Interviewer: The target is a DUF2498 family protein from Succinimonas: MTDTPDCEQSLHEEDFSENTECTGIFGSARPQKAPVSREEIIRMANEMIKKDWEYMDGMEVNDALQRDEAIVLRGEFFLDAQGLPTPKTNAVFNMFHRVSVELSRKYRIAQAPASPSDK

The starting minibinder is: DRREEFKILKAFFIDRMEQFFEKLKKRLKKGLKSEKLYKAIQAFIEFFIQNFFNNMEAEPEDEEEEEELEKQFKEFAKYFLKKFKRFKKEIKKQ

Computed backbone of the complex, before any changes:
């Protein structure tokens, strides 16, 4: 009668693979994504956007963060002075979303020790 | 497998919204009038609606995908209302 699990969140993620998918000798579906540094994600994202058909001069990914299962890309969105979208904003948004979907399926940003770093 | 795509879309919009409100807060501190701040918020809502539904070329193919899309939209809307309510309080302090 002593069921006091504190970190239920991590148990929930591990218990979901109850199916017989662990026999992946051919690289079958893995429940975990490859951990990668934030800097490496930024590098990969910038390489991917340059190949995108909507890429335009000045577009750049300058940050990335893990938000739940998603790798969210940040960069120049060409917002106006009020922070509102311009026509170029739509192109950047769609391009970043496409790249984010691809990266989020394969990778996750590795959690570095979250030490408080003052500037 | 577009259910994962909908989750990624929502996460992206949440991040954009947070950056948007941070910029609005800076403009409020610089003395931008509340009318312009509310106008900017309305434009953001219109941008969100256009991009959340219209930029998805393929509609949900089954009920499970439709439910997931609706869930992600509701979660975003709930979070947006929370941020908007907070921002309205900051405007009233002016």
């Amino acid at each position: 009668m002593t069921d006091t699990p504190d970190c239920e969140q991590s148990l929930h993620e591990e218990d979901f693979s109850e199916n017989t998918e662990c026999t992946g000798i051919f690289g079958s579906a893995r429940p975990q994504k490859a951990p990668v540094s934030r800097e490496e994600i930024i590098r990969m994202a910038n390489e991917m956007i340059k190949k995108d058909w909507e890429y335009m001069d000045g577009m750049e990914v300058n940050d990335a963060l893990q938000r739940d299962e998603a790798i969210v890309l940040r960069g120049e969105f060409f917002l106006d002075a009020q922070g509102l979208p311009t026509p170029k904003t739509n192109a950047v948004f769609n391009m970043f979303h496409r790249v984010s979907v691809e990266l989020s399926r394969k990778y996750r940003i590795a959690q570095a020790p979250a030490s408080p770093s003052d500037k | 497998d577009r259910r994962e795509e909908f989750k990624i879309l929502k996460a992206f919009f949440i991040d954009r919204m947070e950056q948007f409100f941070e910029k609005l807060k800076k403009r409020l501190k610089k003395g931008l009038k509340s009318e312009k701040l509310y106008k900017a918020i309305q434009a953001f809502i219109e941008f969100f609606i256009q991009n959340f539904f219209n930029n998805m070329e393929a509609e949900p193919e089954d009920e499970e995908e439709e439910e997931e899309l609706e869930k992600q939209f509701k979660e975003f809307a709930k979070y947006f209302l929370k941020k908007f309510k907070r921002f309205k309080k900051e405007i009233k302090k002016q």

Designer: All structures and binding effects here, however plausible, are computed rather than measured.

Interviewer: Binder Ile14, in helix 1, only grazes the target's Arg67. Does the I14Y mutant hold on more tightly?

Designer: Seemingly not; its predicted grip loosens. Tyrosine finds no lasting partner, and several other contacts disappear, though why is unclear. The starting sequence remains the working design.

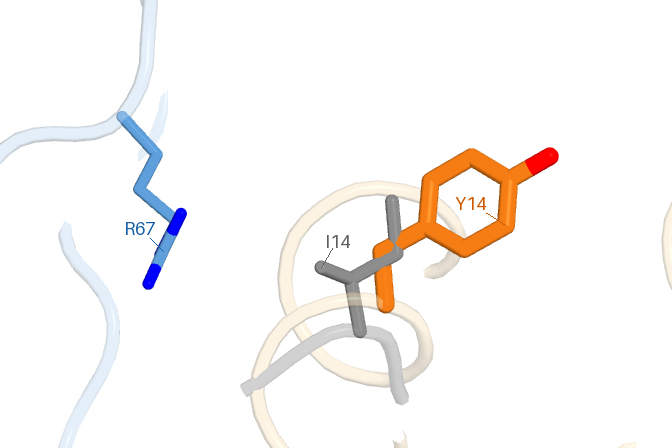
I14Y beside target Arg67, with the old side chain gray, the new one orange and target residues blue. The close-ups each come from a single predicted structure, whose polar contacts are dashed; the text follows the consensus of the predictions, so the two can differ.

Interviewer: Asn55, in binder helix 2, hydrogen-bonds to the target's Asn94. Rate N55E: helps, hurts, or neutral?

Designer: Neutral, as modelled. Glutamate gives up that bond and just brushes target His97, so the bond looks dispensable. Asn55 stays.

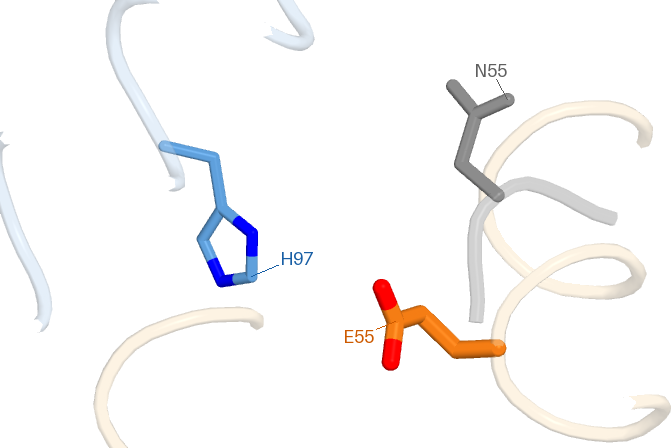
N55E near target His97, with the old binder overlaid on the new pose.

Interviewer: Binder Arg16, in helix 1, lies against the target's Phe77 and Phe93. After R16Q, does binding go down?

Designer: No, it is predicted to stay level. Glutamine still reaches both rings and hydrogen-bonds to the backbone of target Leu73, which suggests the positive charge is optional. It is not adopted.

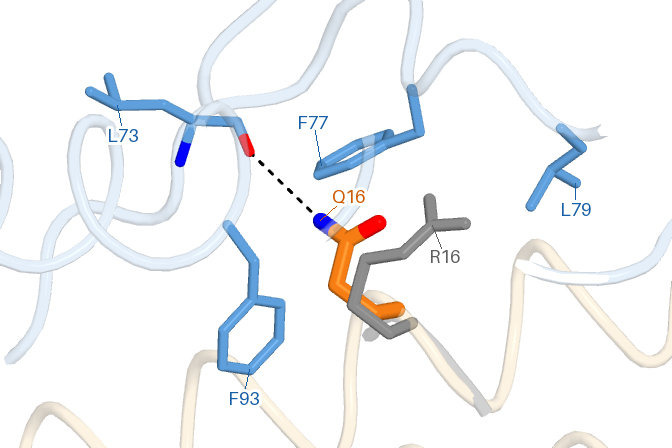
R16Q with target Leu73, Phe77, Leu79 and Phe93.

Interviewer: Ala43, in binder helix 2, touches the target's Leu84. Weaker or stronger with A43I?

Designer: Neither, by prediction. Isoleucine also reaches target Pro85, but the binder shifts, perhaps offsetting the added contact. Alanine stays.

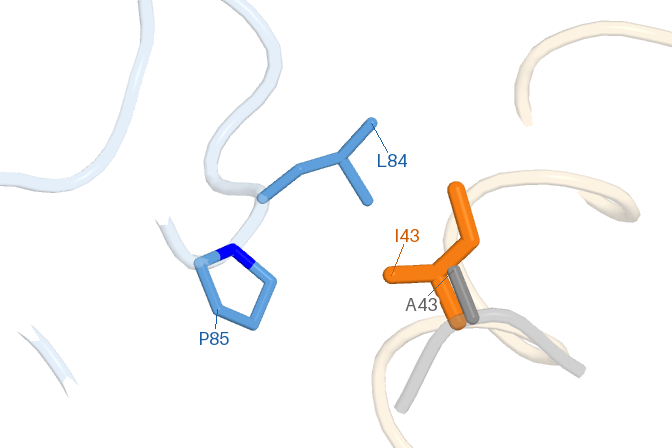
A43I with target Leu84 and Pro85.

Interviewer: Glu18, in binder helix 1, forms a salt bridge with the target's Arg67. Is E18Q good or bad for binding?

Designer: Neither, really; computed binding holds steady. Glutamine hydrogen-bonds to the same arginine, apparently an adequate replacement. The working design is unchanged.

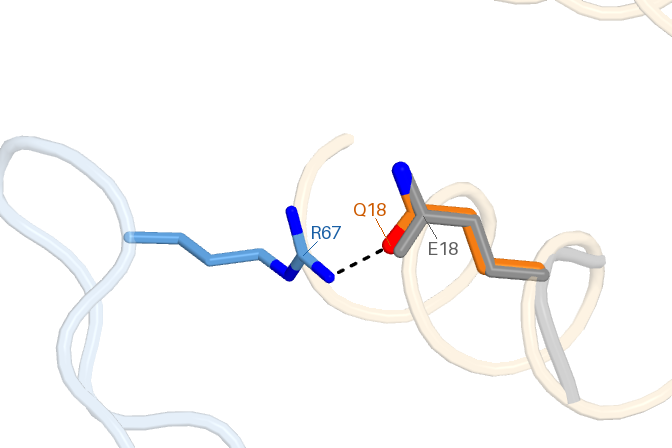
E18Q with target Arg67.

Interviewer: In binder helix 1, Ala11 rests on the target's Arg67, while Leu24 has no regular partner. Does A11P+L24R do anything to binding?

Designer: Yes, it greatly weakens predicted binding, and no reliable complex emerges. Proline may break the helix, or arginine may disturb the binder's own packing; this mutant cannot separate the two. Both are dropped.

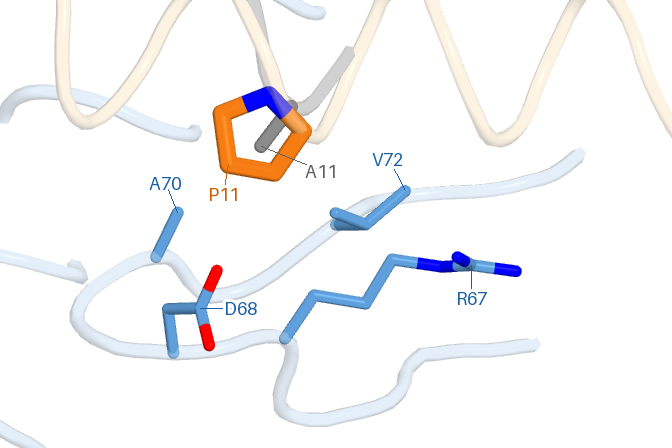
The A11P site with target Arg67, Asp68, Ala70 and Val72.

Interviewer: Binder Phe12, in helix 1, contacts the target's Val72, Phe77, Phe93, Phe96 and His97. Binder Asn51, in helix 2, also meets Phe93. Does F12L+N51K hold on more tightly?

Designer: Seemingly yes, in the prediction. Leucine keeps target Val72, Phe93 and His97. Lysine lies along Phe93 and hydrogen-bonds to target Asn90 and Asn94, while binder Asn55 releases Asn94. Binder Glu5 and Arg16 gain hydrogen bonds to target His97 and the Gly75 backbone, respectively. The smaller leucine may let the helix settle, and lysine's reach may suit the polar rim, but neither can take sole credit. This becomes the working design.

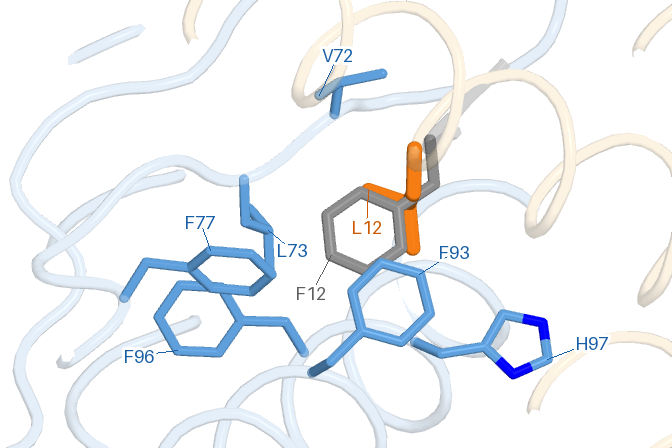
The F12L site with target Val72, Phe77, Phe93, Phe96 and His97.

Interviewer: Binder Phe13, in helix 1, also leans on the target's Phe93. Does F13V help, hurt, or make no difference?

Designer: It helps predicted binding. Valine keeps that contact, binder Leu12 now reaches target Phe96, and binder Phe44 meets target Leu79 and Pro85. Removing bulk probably lets the surrounding side chains fit better. F13V joins the working design.

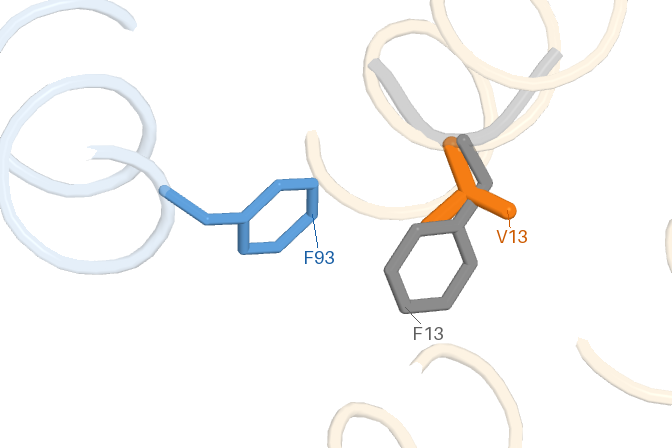
F13V with target Phe93.

Interviewer: Leu9, in binder helix 1, sits against the target's Phe93 and His97. Does binding fall with L9E?

Designer: Yes, modelled binding falls sharply. Glutamate hydrogen-bonds to His97 but loses Phe93, and binder Glu5 and Ile8 lose contacts too. One hydrogen bond probably cannot repay putting a charge in a hydrophobic patch. Leucine stays.

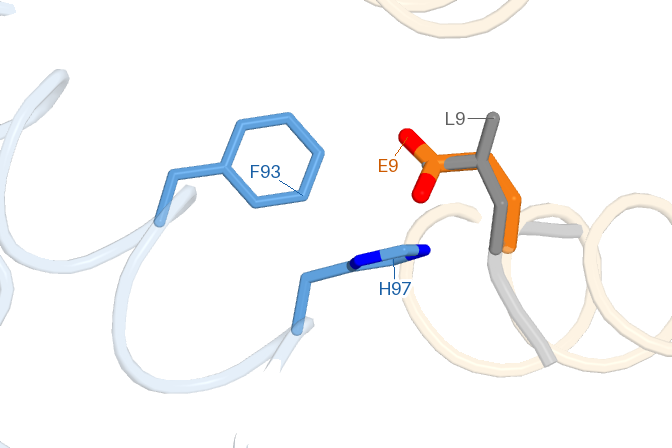
L9E with target Phe93 and His97.

Interviewer: Binder Arg16 now bonds to the target's Gly75 backbone and touches Phe77, while binder Gln19, a helical turn away, skims target Arg74. Weaker or stronger with R16N+Q19R?

Designer: Weaker, as computed. Asparagine keeps Phe77 but loses the backbone bond, and the new arginine sits near the positive Arg74. Shorter reach, repulsion or both could be responsible. Neither substitution is kept.

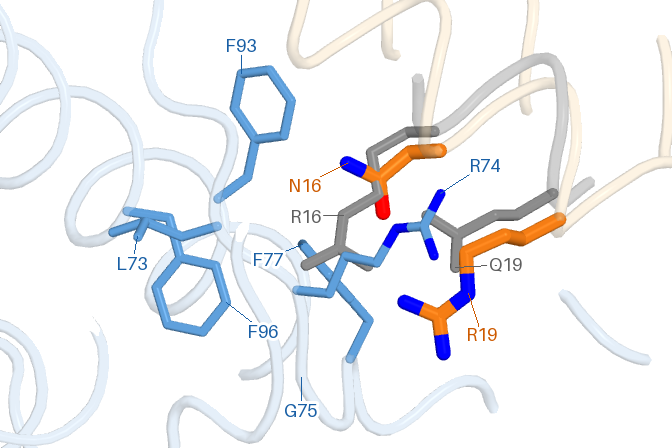
R16N+Q19R with target Leu73, Arg74, Gly75, Phe77, Phe93 and Phe96.

Interviewer: Binder Arg3, at the start of helix 1, makes no lasting target contact. Is R3L good or bad for binding?

Designer: Neither; predicted affinity holds steady. Leucine also stays clear of the target. Binder Glu4 gains a salt bridge to target Arg105, but the scattered changes bring no net benefit. Arg3 stays.

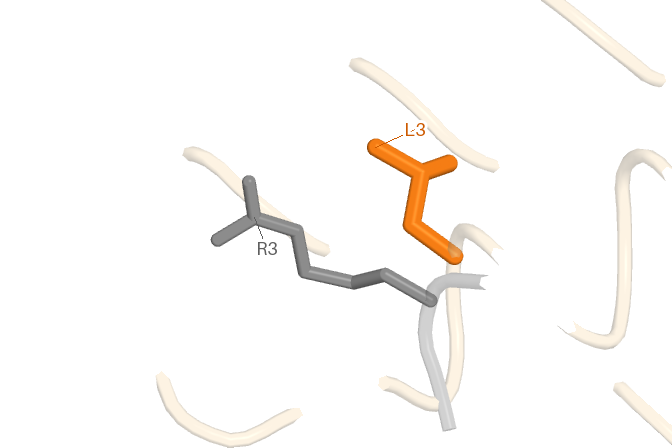
R3L, with no target residue close enough to draw.

Interviewer: Binder Ile8, in helix 1, nestles among the target's Ala70, Ser100, Val101 and Ser104. Binder Glu64, in helix 3, has no steady partner. Does I8A+E64Q affect binding at all?

Designer: Yes, it is expected to weaken it. Alanine only skims the site, and Gln64 makes no lasting contact either. Lost packing at position 8 is the likelier cause, though it is not isolated. Both are discarded.

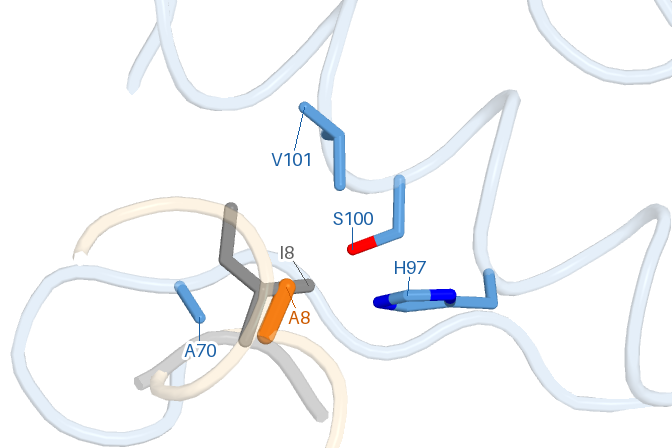
The I8A site with target Ala70, His97, Ser100 and Val101, the old binder overlaid on the new pose.

Interviewer: Asp15, in binder helix 1, forms salt bridges with the target's Arg67 and Arg74 and touches Val72. Does D15Y grip more tightly?

Designer: Seemingly not; the predicted grip loosens drastically, leaving no dependable binding arrangement. A bulky, uncharged ring presumably cannot replace a small acid pairing with two arginines. Aspartate stays.

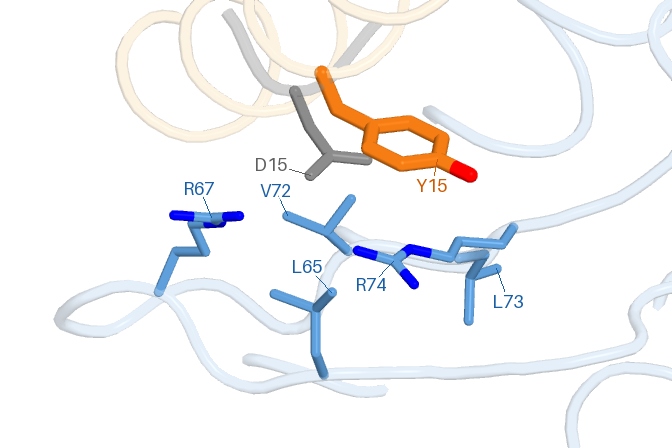
D15Y with target Leu65, Arg67, Val72, Leu73 and Arg74.

Interviewer: Back to binder Ala11, against the target's Arg67. How do you rate A11L?

Designer: Neutral in the model. Leucine lightly touches target Arg67, Asp68, Ala70 and Val72, while binder Ile8 loses target Ser100 and Ser104. There seems to be room for more bulk but little reward, and alanine is retained.

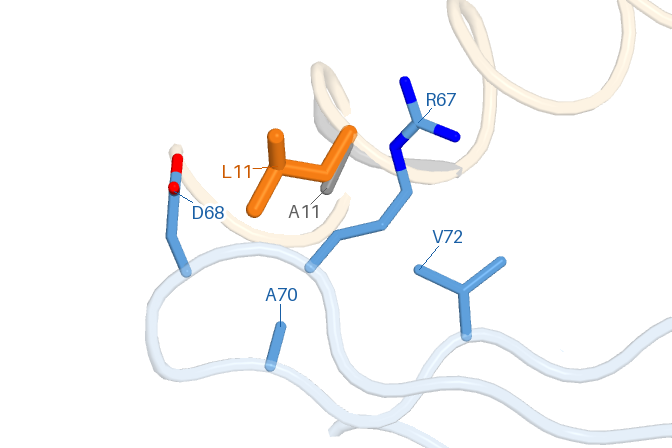
A11L with target Arg67, Asp68, Ala70 and Val72.

Interviewer: Again take binder Arg16, with its contacts to the target's Gly75 and Phe77. Does binding go down after R16P?

Designer: Yes, steeply, by prediction. Proline still touches Phe77, but the Gly75 bond goes, the binder moves, and its Asp15 loses the bridge to target Arg67. Since glutamine is tolerated in the earlier mutant, helix distortion is a likelier explanation than lost charge. Arginine stays.

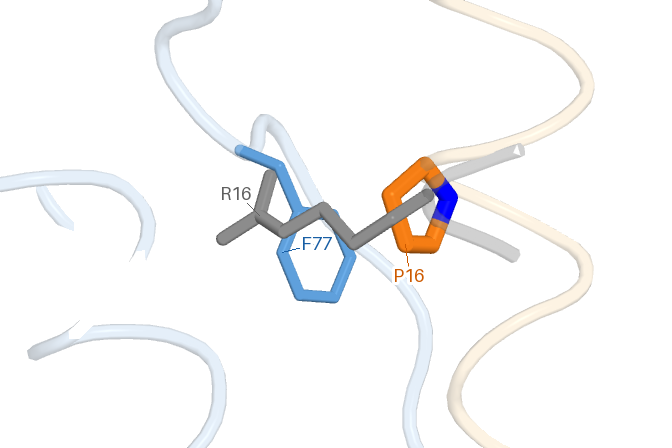
R16P with target Phe77, the old binder overlaid on the new pose.

Interviewer: Binder Glu18 still pairs with the target's Arg67. Weaker or stronger with E18R?

Designer: Far weaker, as predicted, with no trustworthy placement of the binder. Neutral glutamine is tolerated here, so the likely trouble is a positive charge facing Arg67. Glutamate stays.

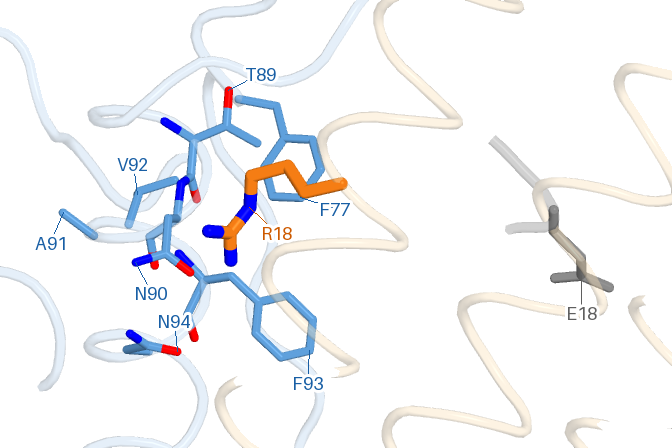
E18R overlaid on the earlier design's pose, with target Phe77 and Thr89 through Asn94.

Interviewer: Binder Ile8 occupies the site formed by the target's Ala70, Ser100, Val101 and Ser104. Is I8W good or bad for binding?

Designer: Bad; modelled binding drops a long way. Tryptophan reaches target Arg105, but the binder shifts, losing the bridge from its Asp15 to target Arg67 and the bond from its Arg16 to target Gly75. The ring is probably too large to fit without displacing the helix. Isoleucine stays.

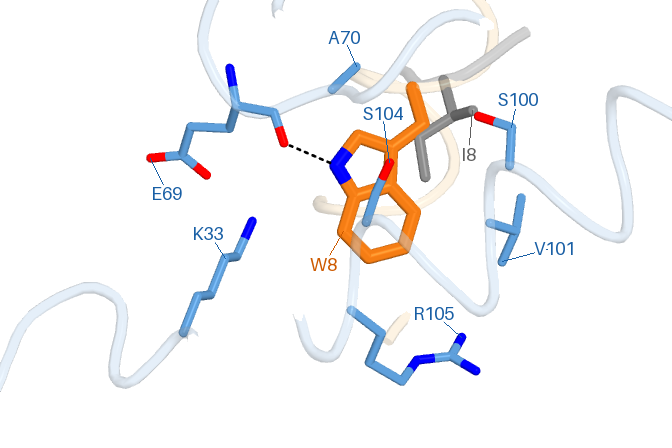
I8W with target Lys33, Glu69, Ala70, Ser100, Val101, Ser104 and Arg105.

Interviewer: Which design comes out best?

Designer: The one carrying F12L+F13V+N51K, which has a confidently modelled interface and is predicted to bind far better than the start: DRREEFKILKALVIDRMEQFFEKLKKRLKKGLKSEKLYKAIQAFIEFFIQKFFNNMEAEPEDEEEEEELEKQFKEFAKYFLKKFKRFKKEIKKQ

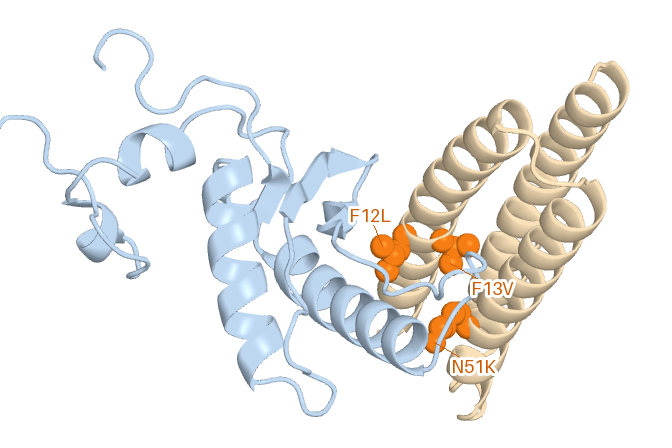
The final complex, with the target pale blue, the binder pale orange and the changed side chains as orange spheres.

Interviewer: What does this target want from a binder?

Designer: The predictions favor modestly sized hydrophobic side chains along helix 1: isoleucine at 8 by target Ala70 and Val101, and leucines at 9 and 12 with valine at 13 around target Phe93. On helix 2, Phe44, Phe47 and Phe48 extend that surface. Lysine at 51 reaches target Asn90 and Asn94, although its benefit is seen only together with Leu12.

Facing target Arg67 and Arg74, they favor aspartate at binder position 15 and glutamate or glutamine at 18. Position 16 suits a long polar side chain that can lie on target Phe77 and bond to the nearby backbone. They argue against a charge at 9, large rings at 8 or 15, tyrosine at 14, proline within helix 1, and positive charges facing the target's arginines.